# Reviewing a minibinder against a Cupriavidus DUF2188 protein

A phenylalanine is the only aromatic residue at this site on the target, a DUF2188 domain-containing protein from Cupriavidus. Around it lie valine-rich strands and a helix that mixes alanines with acidic side chains. Every structure and effect on binding described here is computed, not measured.

Target sequence, possibly one domain of the protein: MQSKQPGMIMTSRNIHVMPDHDRGWAVTVEGPNGATVLFPTEAEAIAAGTDAAKQDGVKLFVHGRDGRIRVRNSFDPVKH

Starting binder, 67 residues: MSERERREYLVNRLRELAPRLEKVPGLEALKKHLRRVLERPEDFSVEQLQGVLDLVERQVEKAERNQ

Predicted complex (target, then binder):
Amino acid sequence: MQSKQPGMIMTSRNIHVMPDHDRGWAVTVEGPNGATVLFPTEAEAIAAGTDAAKQDGVKLFVHGRDGRIRVRNSFDPVKH
Amino acid sequence: MSERERREYLVNRLRELAPRLEKVPGLEALKKHLRRVLERPEDFSVEQLQGVLDLVERQVEKAERNQ
Repeated sequence: MQSKQPGMIMTSRNIHVMPDHDRGWAVTVEGPNGATVLFPTEAEAIAAGTDAAKQDGVKLFVHGRDGRIRVRNSFDPVKH
Repeated sequence: MSERERREYLVNRLRELAPRLEKVPGLEALKKHLRRVLERPEDFSVEQLQGVLDLVERQVEKAERNQ
């Protein structure tokens, strides 16, 4: 169809779930216009980030409070 | 644009997108959050409202192109 990307080939805008020191957990989209949405719990942030990553076909990175990062591959649509 | 004007713009955009987001399968945590934001938008900073708009718009646009 049409290309939304300004002068670039397709780029992945992966999604991150990160602890927010004072405000719970942030879901952030990579990129210059990275959205950041705060959720009160890790579970809510992971649910929102996972679903968004699946819809976008990108990866989800979950950051623990200990600084550990995990990659979740949620974009392999199980198709029939 | 003043903070008040930007806040009104963001809230209006979110209200327009809310029913469209509700049609997207999944995204239950984002849907719940958007409802919470629209119940009391004054509880959220302009930066927070901008972030919600950006994420919601992204998901709605993706879903509508795949229909």

The binder meets the target through its second and third helices and the loop before helix 2. Each trial mutates the parent sequence, meaning the best design so far, and is judged against it.

## 1. H33Q+K62T

Binder H33, in helix 2, rests against target F39, while K62, in helix 3, touches target Q55 and D56. The double mutant is a far better predicted binder and becomes the parent sequence.

Q33 keeps the F39 contact and hydrogen-bonds to the backbone of target L38, while T62 touches only Q55. Binder A29 gains contact with target E44, and binder R36 with target P40, though binder P25 loses a backbone hydrogen bond to Q55. Helix 2 may sit better, but neither mutation can be credited alone.

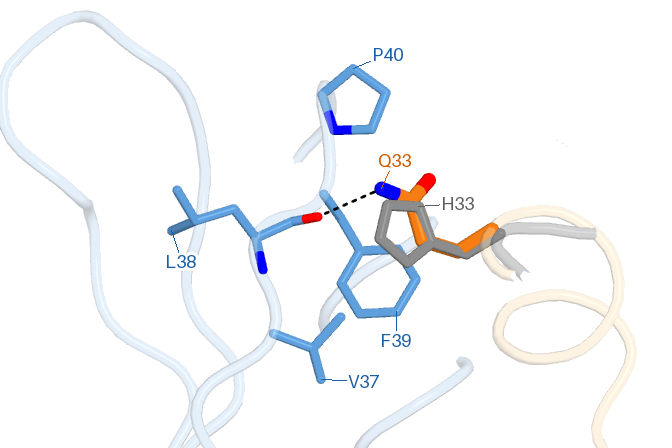
H33Q, with the old side chain gray, the new one orange and target V37, L38, F39 and P40 blue. The close-ups each come from a single predicted structure, whose polar contacts are dashed; the text counts only contacts that most of the models share.

## 2. Q59R

In helix 3, binder Q59 leans on target A52. Arginine is predicted to boost binding and is carried forward.

R59 lies against target A52 and Q55, hydrogen-bonds to the A52 backbone and to Q55, and forms a salt bridge with D56. Its own backbone also bonds to Q55. A long side chain with a positive, hydrogen-donating tip probably suits this acidic end of the target helix.

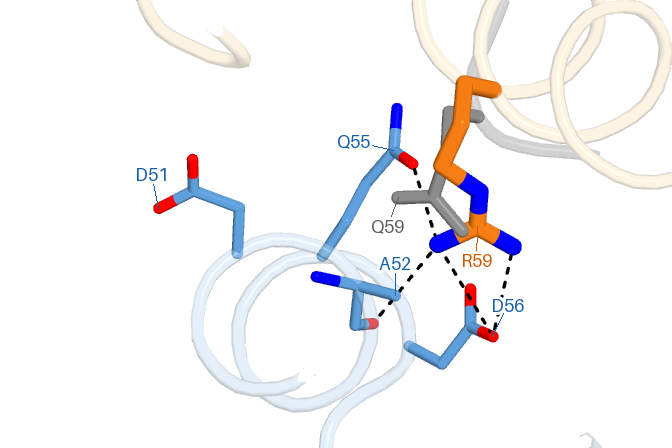
Q59R beside target D51, A52, Q55 and D56.

## 3. R59L

Leucine replaces the binder arginine that engages target A52, Q55 and D56. The result is less likely to bind, by the model, so R59 stays. L59 keeps the packing and the backbone bond to Q55, which suggests that the lost salt bridge and side-chain hydrogen bonds matter.

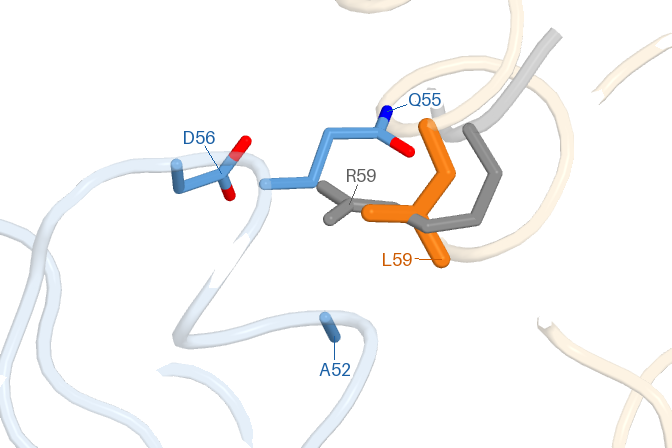
R59L with target A52, Q55 and D56.

## 4. E39A

Binder E39, in helix 2, has no lasting contact with the target. Predicted binding is essentially unchanged, and the mutation is not kept. Alanine makes no lasting contact either, consistent with a position outside the interface.

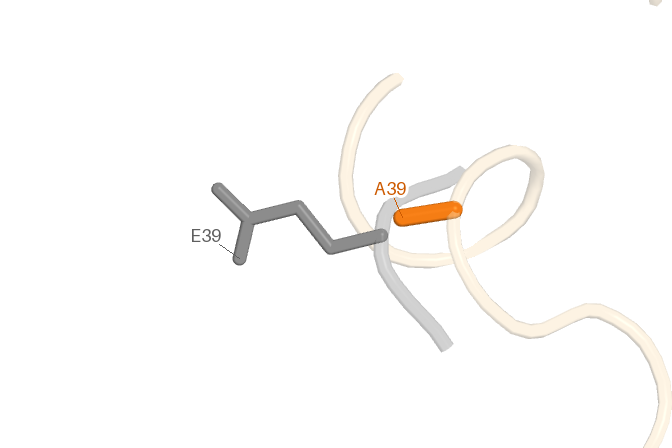
E39A, with no target residue near enough to draw.

## 5. A29V

Binder A29, in helix 2, sits against target E44 and A48. Valine makes a far poorer predicted binder and is dropped. It reaches target F39 and A47 as well, but its branched bulk probably crowds a spot where the helices approach closely. More contact need not mean a better fit.

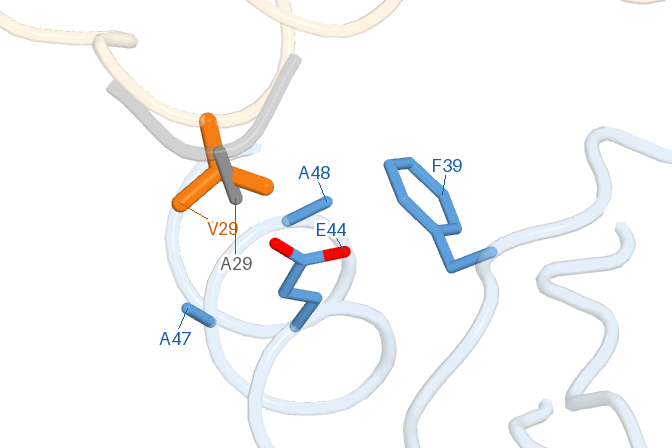
A29V among target F39, E44, A47 and A48.

## 6. L30F+R59D

Binder L30, in helix 2, grazes target F39 and A48, and binder R59 pairs with target D56. Together the mutations are predicted to diminish binding sharply, and both are discarded. The complex has no reliable modelled arrangement. Aspartate may repel D56 and phenylalanine may be too large, but their effects cannot be separated.

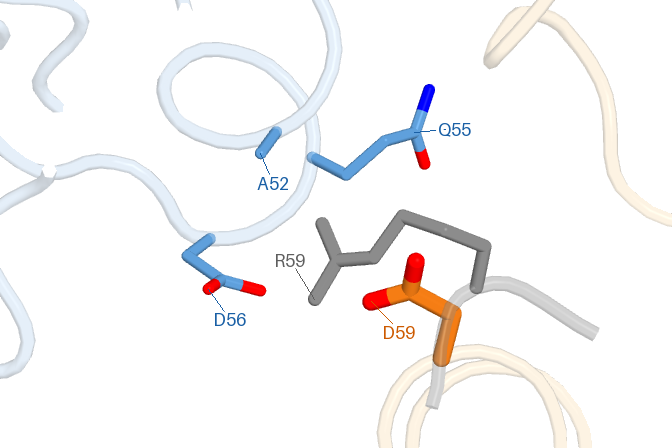
R59D near target A52, Q55 and D56.

## 7. V11I+Q33H

Binder V11, in helix 1, makes no persistent target contact, while Q33 touches target F39 and bonds to the L38 backbone. This variant is a poorer predicted binder, so the parent sequence stands.

I11 stays out of contact, H33 makes the same contacts as glutamine, and binder D54 loses touch with target A35. These contacts do not readily explain the decline, and they show that the L38 bond is not unique to glutamine.

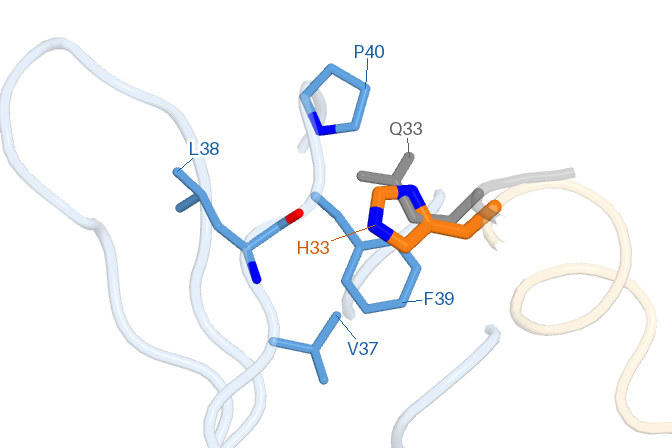
Q33H alongside target V37, L38, F39 and P40.

## 8. R36K+L55Y

Binder R36, in helix 2, touches target P40 and forms a salt bridge with E44. In helix 3, L55 meets target V37. By the model, the double mutant is less likely to bind, and it is set aside.

K36 only brushes P40 and E44, Y55 spreads over target V27, V29, A35 and V37, and binder D54 leaves A35. Losing the salt bridge or burying the tyrosine hydroxyl could each outweigh the added packing.

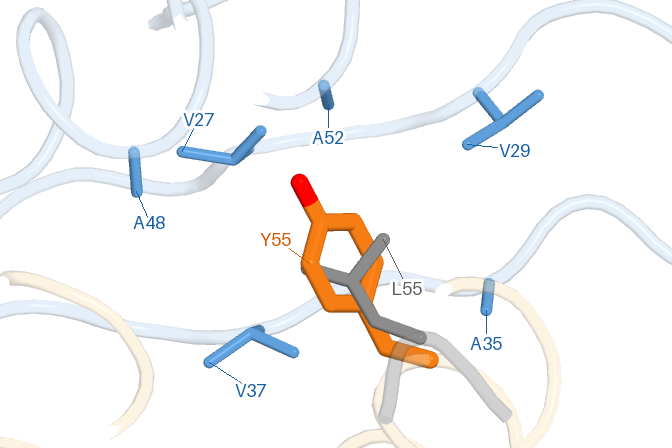
L55Y facing target V27, V29, A35, V37, A48 and A52.

## 9. L53A+R58K

Both positions lie in binder helix 3, where L53 has no regular target partner and R58 just reaches target D56. The variant is about as likely to bind, by the model, and is not adopted. A53 remains off the interface, and K58 sits near the similarly charged target R13 with no evident net cost.

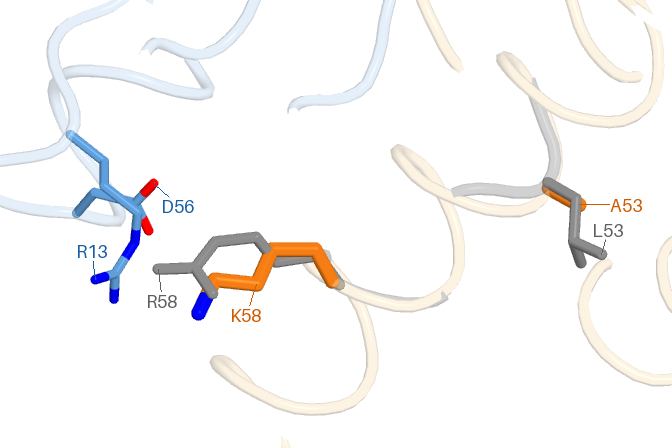
L53A+R58K with target R13 and D56.

## 10. G51H+R59N

Binder G51, in helix 3, skims target A35, T36 and V37, while R59 engages target A52, Q55 and D56. The pair yields a far poorer predicted binder and is rejected. Its placement on the target is uncertain. Histidine may not fit so near the strand, and asparagine cannot supply the salt bridge.

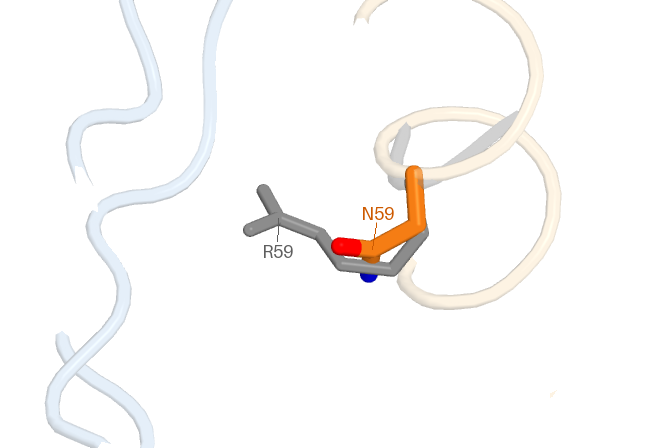
R59N, with the old binder overlaid on the new pose and no target residue within drawing range.

## 11. R59I

Isoleucine takes the place of binder R59, the partner of target A52, Q55 and D56. This is predicted to diminish binding greatly, and arginine is retained. I59 keeps only its packing and backbone bond with Q55. Unlike leucine it also loses A52, perhaps because branching next to the backbone fits poorly here.

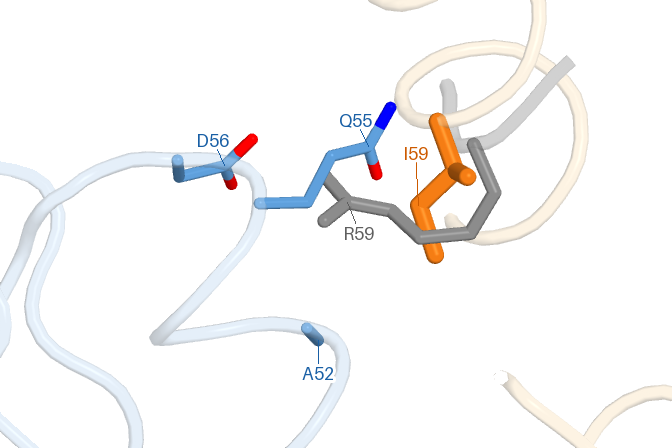
R59I next to target A52, Q55 and D56.

## 12. Q48F+T62S

Toward opposite ends of binder helix 3, Q48 lightly contacts target L38 and T62 rests on target Q55. The model makes this variant far less likely to bind, and neither mutation is kept. No dependable pose emerges, so a bulky ring at 48 and a lost methyl at 62 are only possible causes.

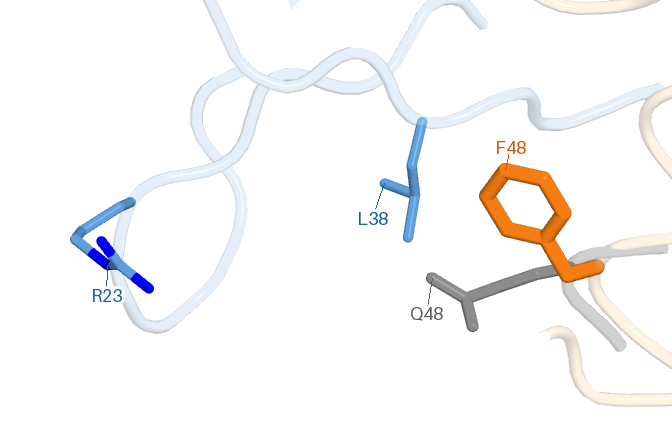
Q48F near target R23 and L38.

## 13. L30K

Binder L30 makes only glancing contact with target F39 and A48. With lysine there, the design is a far poorer predicted binder, and leucine stays. The binder cannot be placed with confidence. L30 may support the binder's own core or a sheltered part of the interface, where a charge would be costly.

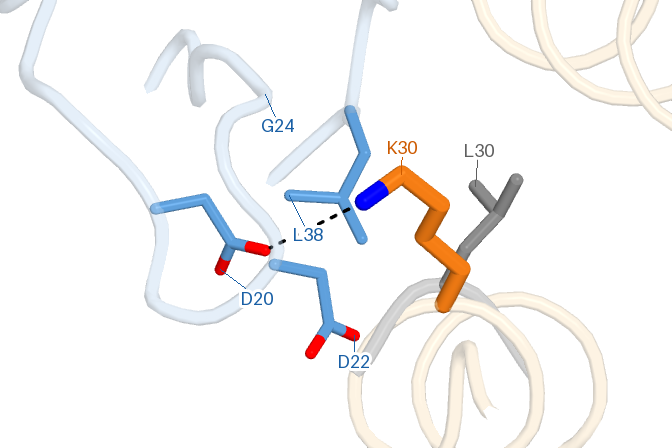
L30K, with the old binder overlaid on the new pose and target D20, D22, G24 and L38 drawn.

## 14. Q48M

Methionine replaces binder Q48, which brushes target L38. The mutation is predicted to diminish binding steeply and is left behind. M48 lies against target V37 and L38, while binder D54 loses target A35. Helix 3 may shift, but the contacts do not account for so large a loss.

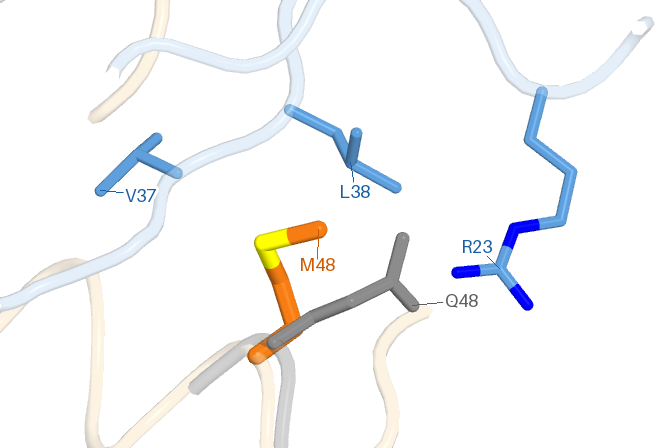
Q48M beside target R23, V37 and L38.

## 15. Q33V+R59K

Binder Q33 and R59 hydrogen-bond to the target backbone at L38 and A52, respectively. Changing both leaves the design far less likely to bind, by the model, so the parent sequence holds. The pose is too uncertain to read. Valine has no side-chain hydrogen bonding, and lysine keeps arginine's charge without its broad donor group, so either could contribute.

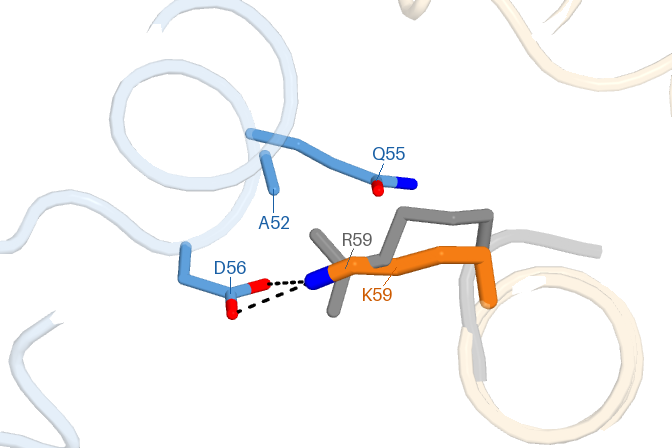
R59K with target A52, Q55 and D56.

## 16. A29I+R58K

Binder A29 nestles against target E44 and A48, and binder R58 grazes target D56. A far poorer predicted binder results, and it is discarded.

I29 adds contact with target F39, K58 approaches the positive target R13, and binder R36 loses target P40. Since R58K is tolerated alongside L53A and A29V alone fares badly, bulk at 29 is the likelier cause.

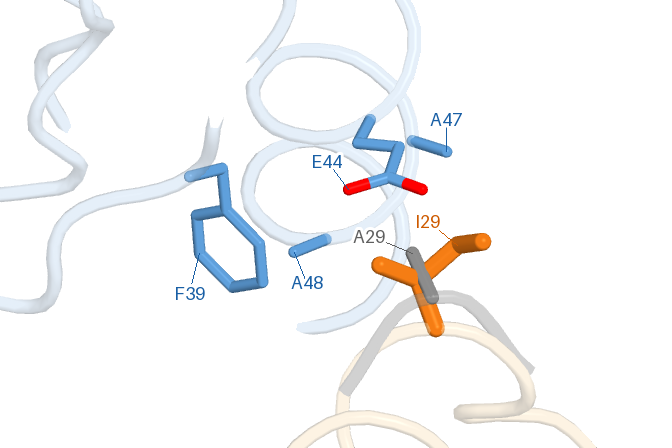
A29I among target F39, E44, A47 and A48.

## 17. R36E+Q48H

Binder R36 touches target P40 and pairs with E44, while binder Q48 skirts target L38. These mutations are predicted to diminish binding severely, and neither is retained. No trustworthy pose is found. Glutamate would plausibly repel E44, but the other variants at 48 also fare badly, so charge reversal may not be the whole cause.

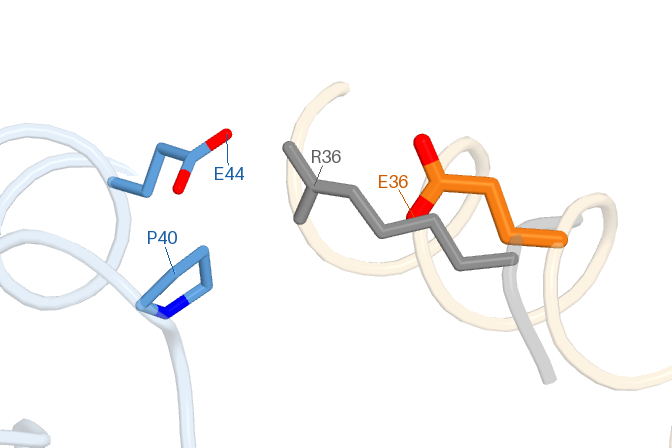
R36E opposite target P40 and E44.

## 18. D54L+L55F

In binder helix 3, D54 rests on target A35 and L55 on target V37. The new design is more likely to bind, by the model, and becomes the parent sequence.

L54 only brushes target N33 and A35, whereas F55 covers V27, V29, A35, V37 and A52. A ring without tyrosine's hydroxyl plausibly suits this nonpolar patch. However, F55 and Y55 come with different companion mutations, so the ring's contribution is not isolated.

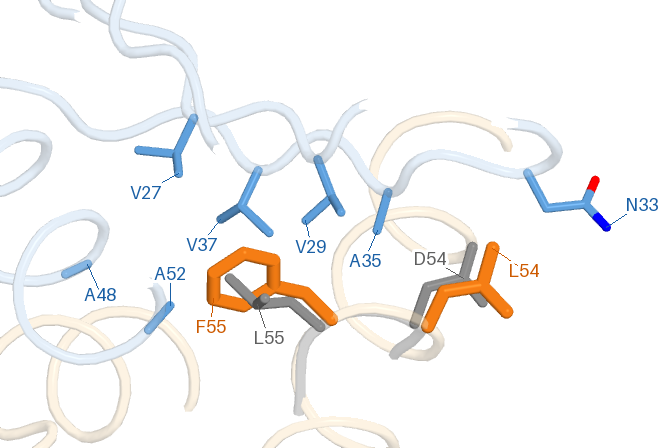
D54L+L55F against target V27, V29, N33, A35, V37, A48 and A52.

## The resulting design

The best design overall comes from trial 18. It carries H33Q+D54L+L55F+Q59R+K62T and is a far better predicted binder than the start. Its confidently modelled interface also includes a salt bridge from binder K32 to target E44.

Final sequence: MSERERREYLVNRLRELAPRLEKVPGLEALKKQLRRVLERPEDFSVEQLQGVLLFVERRVETAERNQ

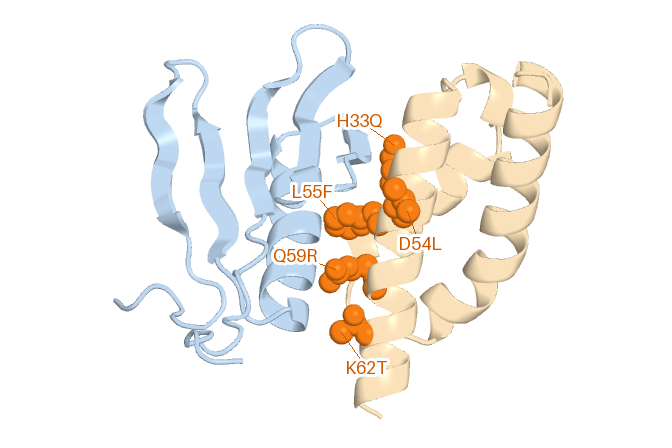
The final complex, with the target pale blue, the binder pale orange and side chains that differ from the start as orange spheres.

## What this target wants from a binder

The predictions most clearly favor arginine at binder position 59, facing target A52, Q55 and D56, and a small alanine at 29, against target E44 and A48. With less direct support, they favor phenylalanine at 55 over the target's valine patch, glutamine at 33 beside target L38 and F39, and arginine at 36 paired with target E44.

They disfavor branched bulk at binder position 29, nonpolar replacements at 59 and lysine at 30. Acidic residues opposite target E44 or D56 also look risky, though they appear only in double mutants. Light contact is no sign that a position is free to change: the predictions favor keeping binder L30, Q48 and, more tentatively, G51.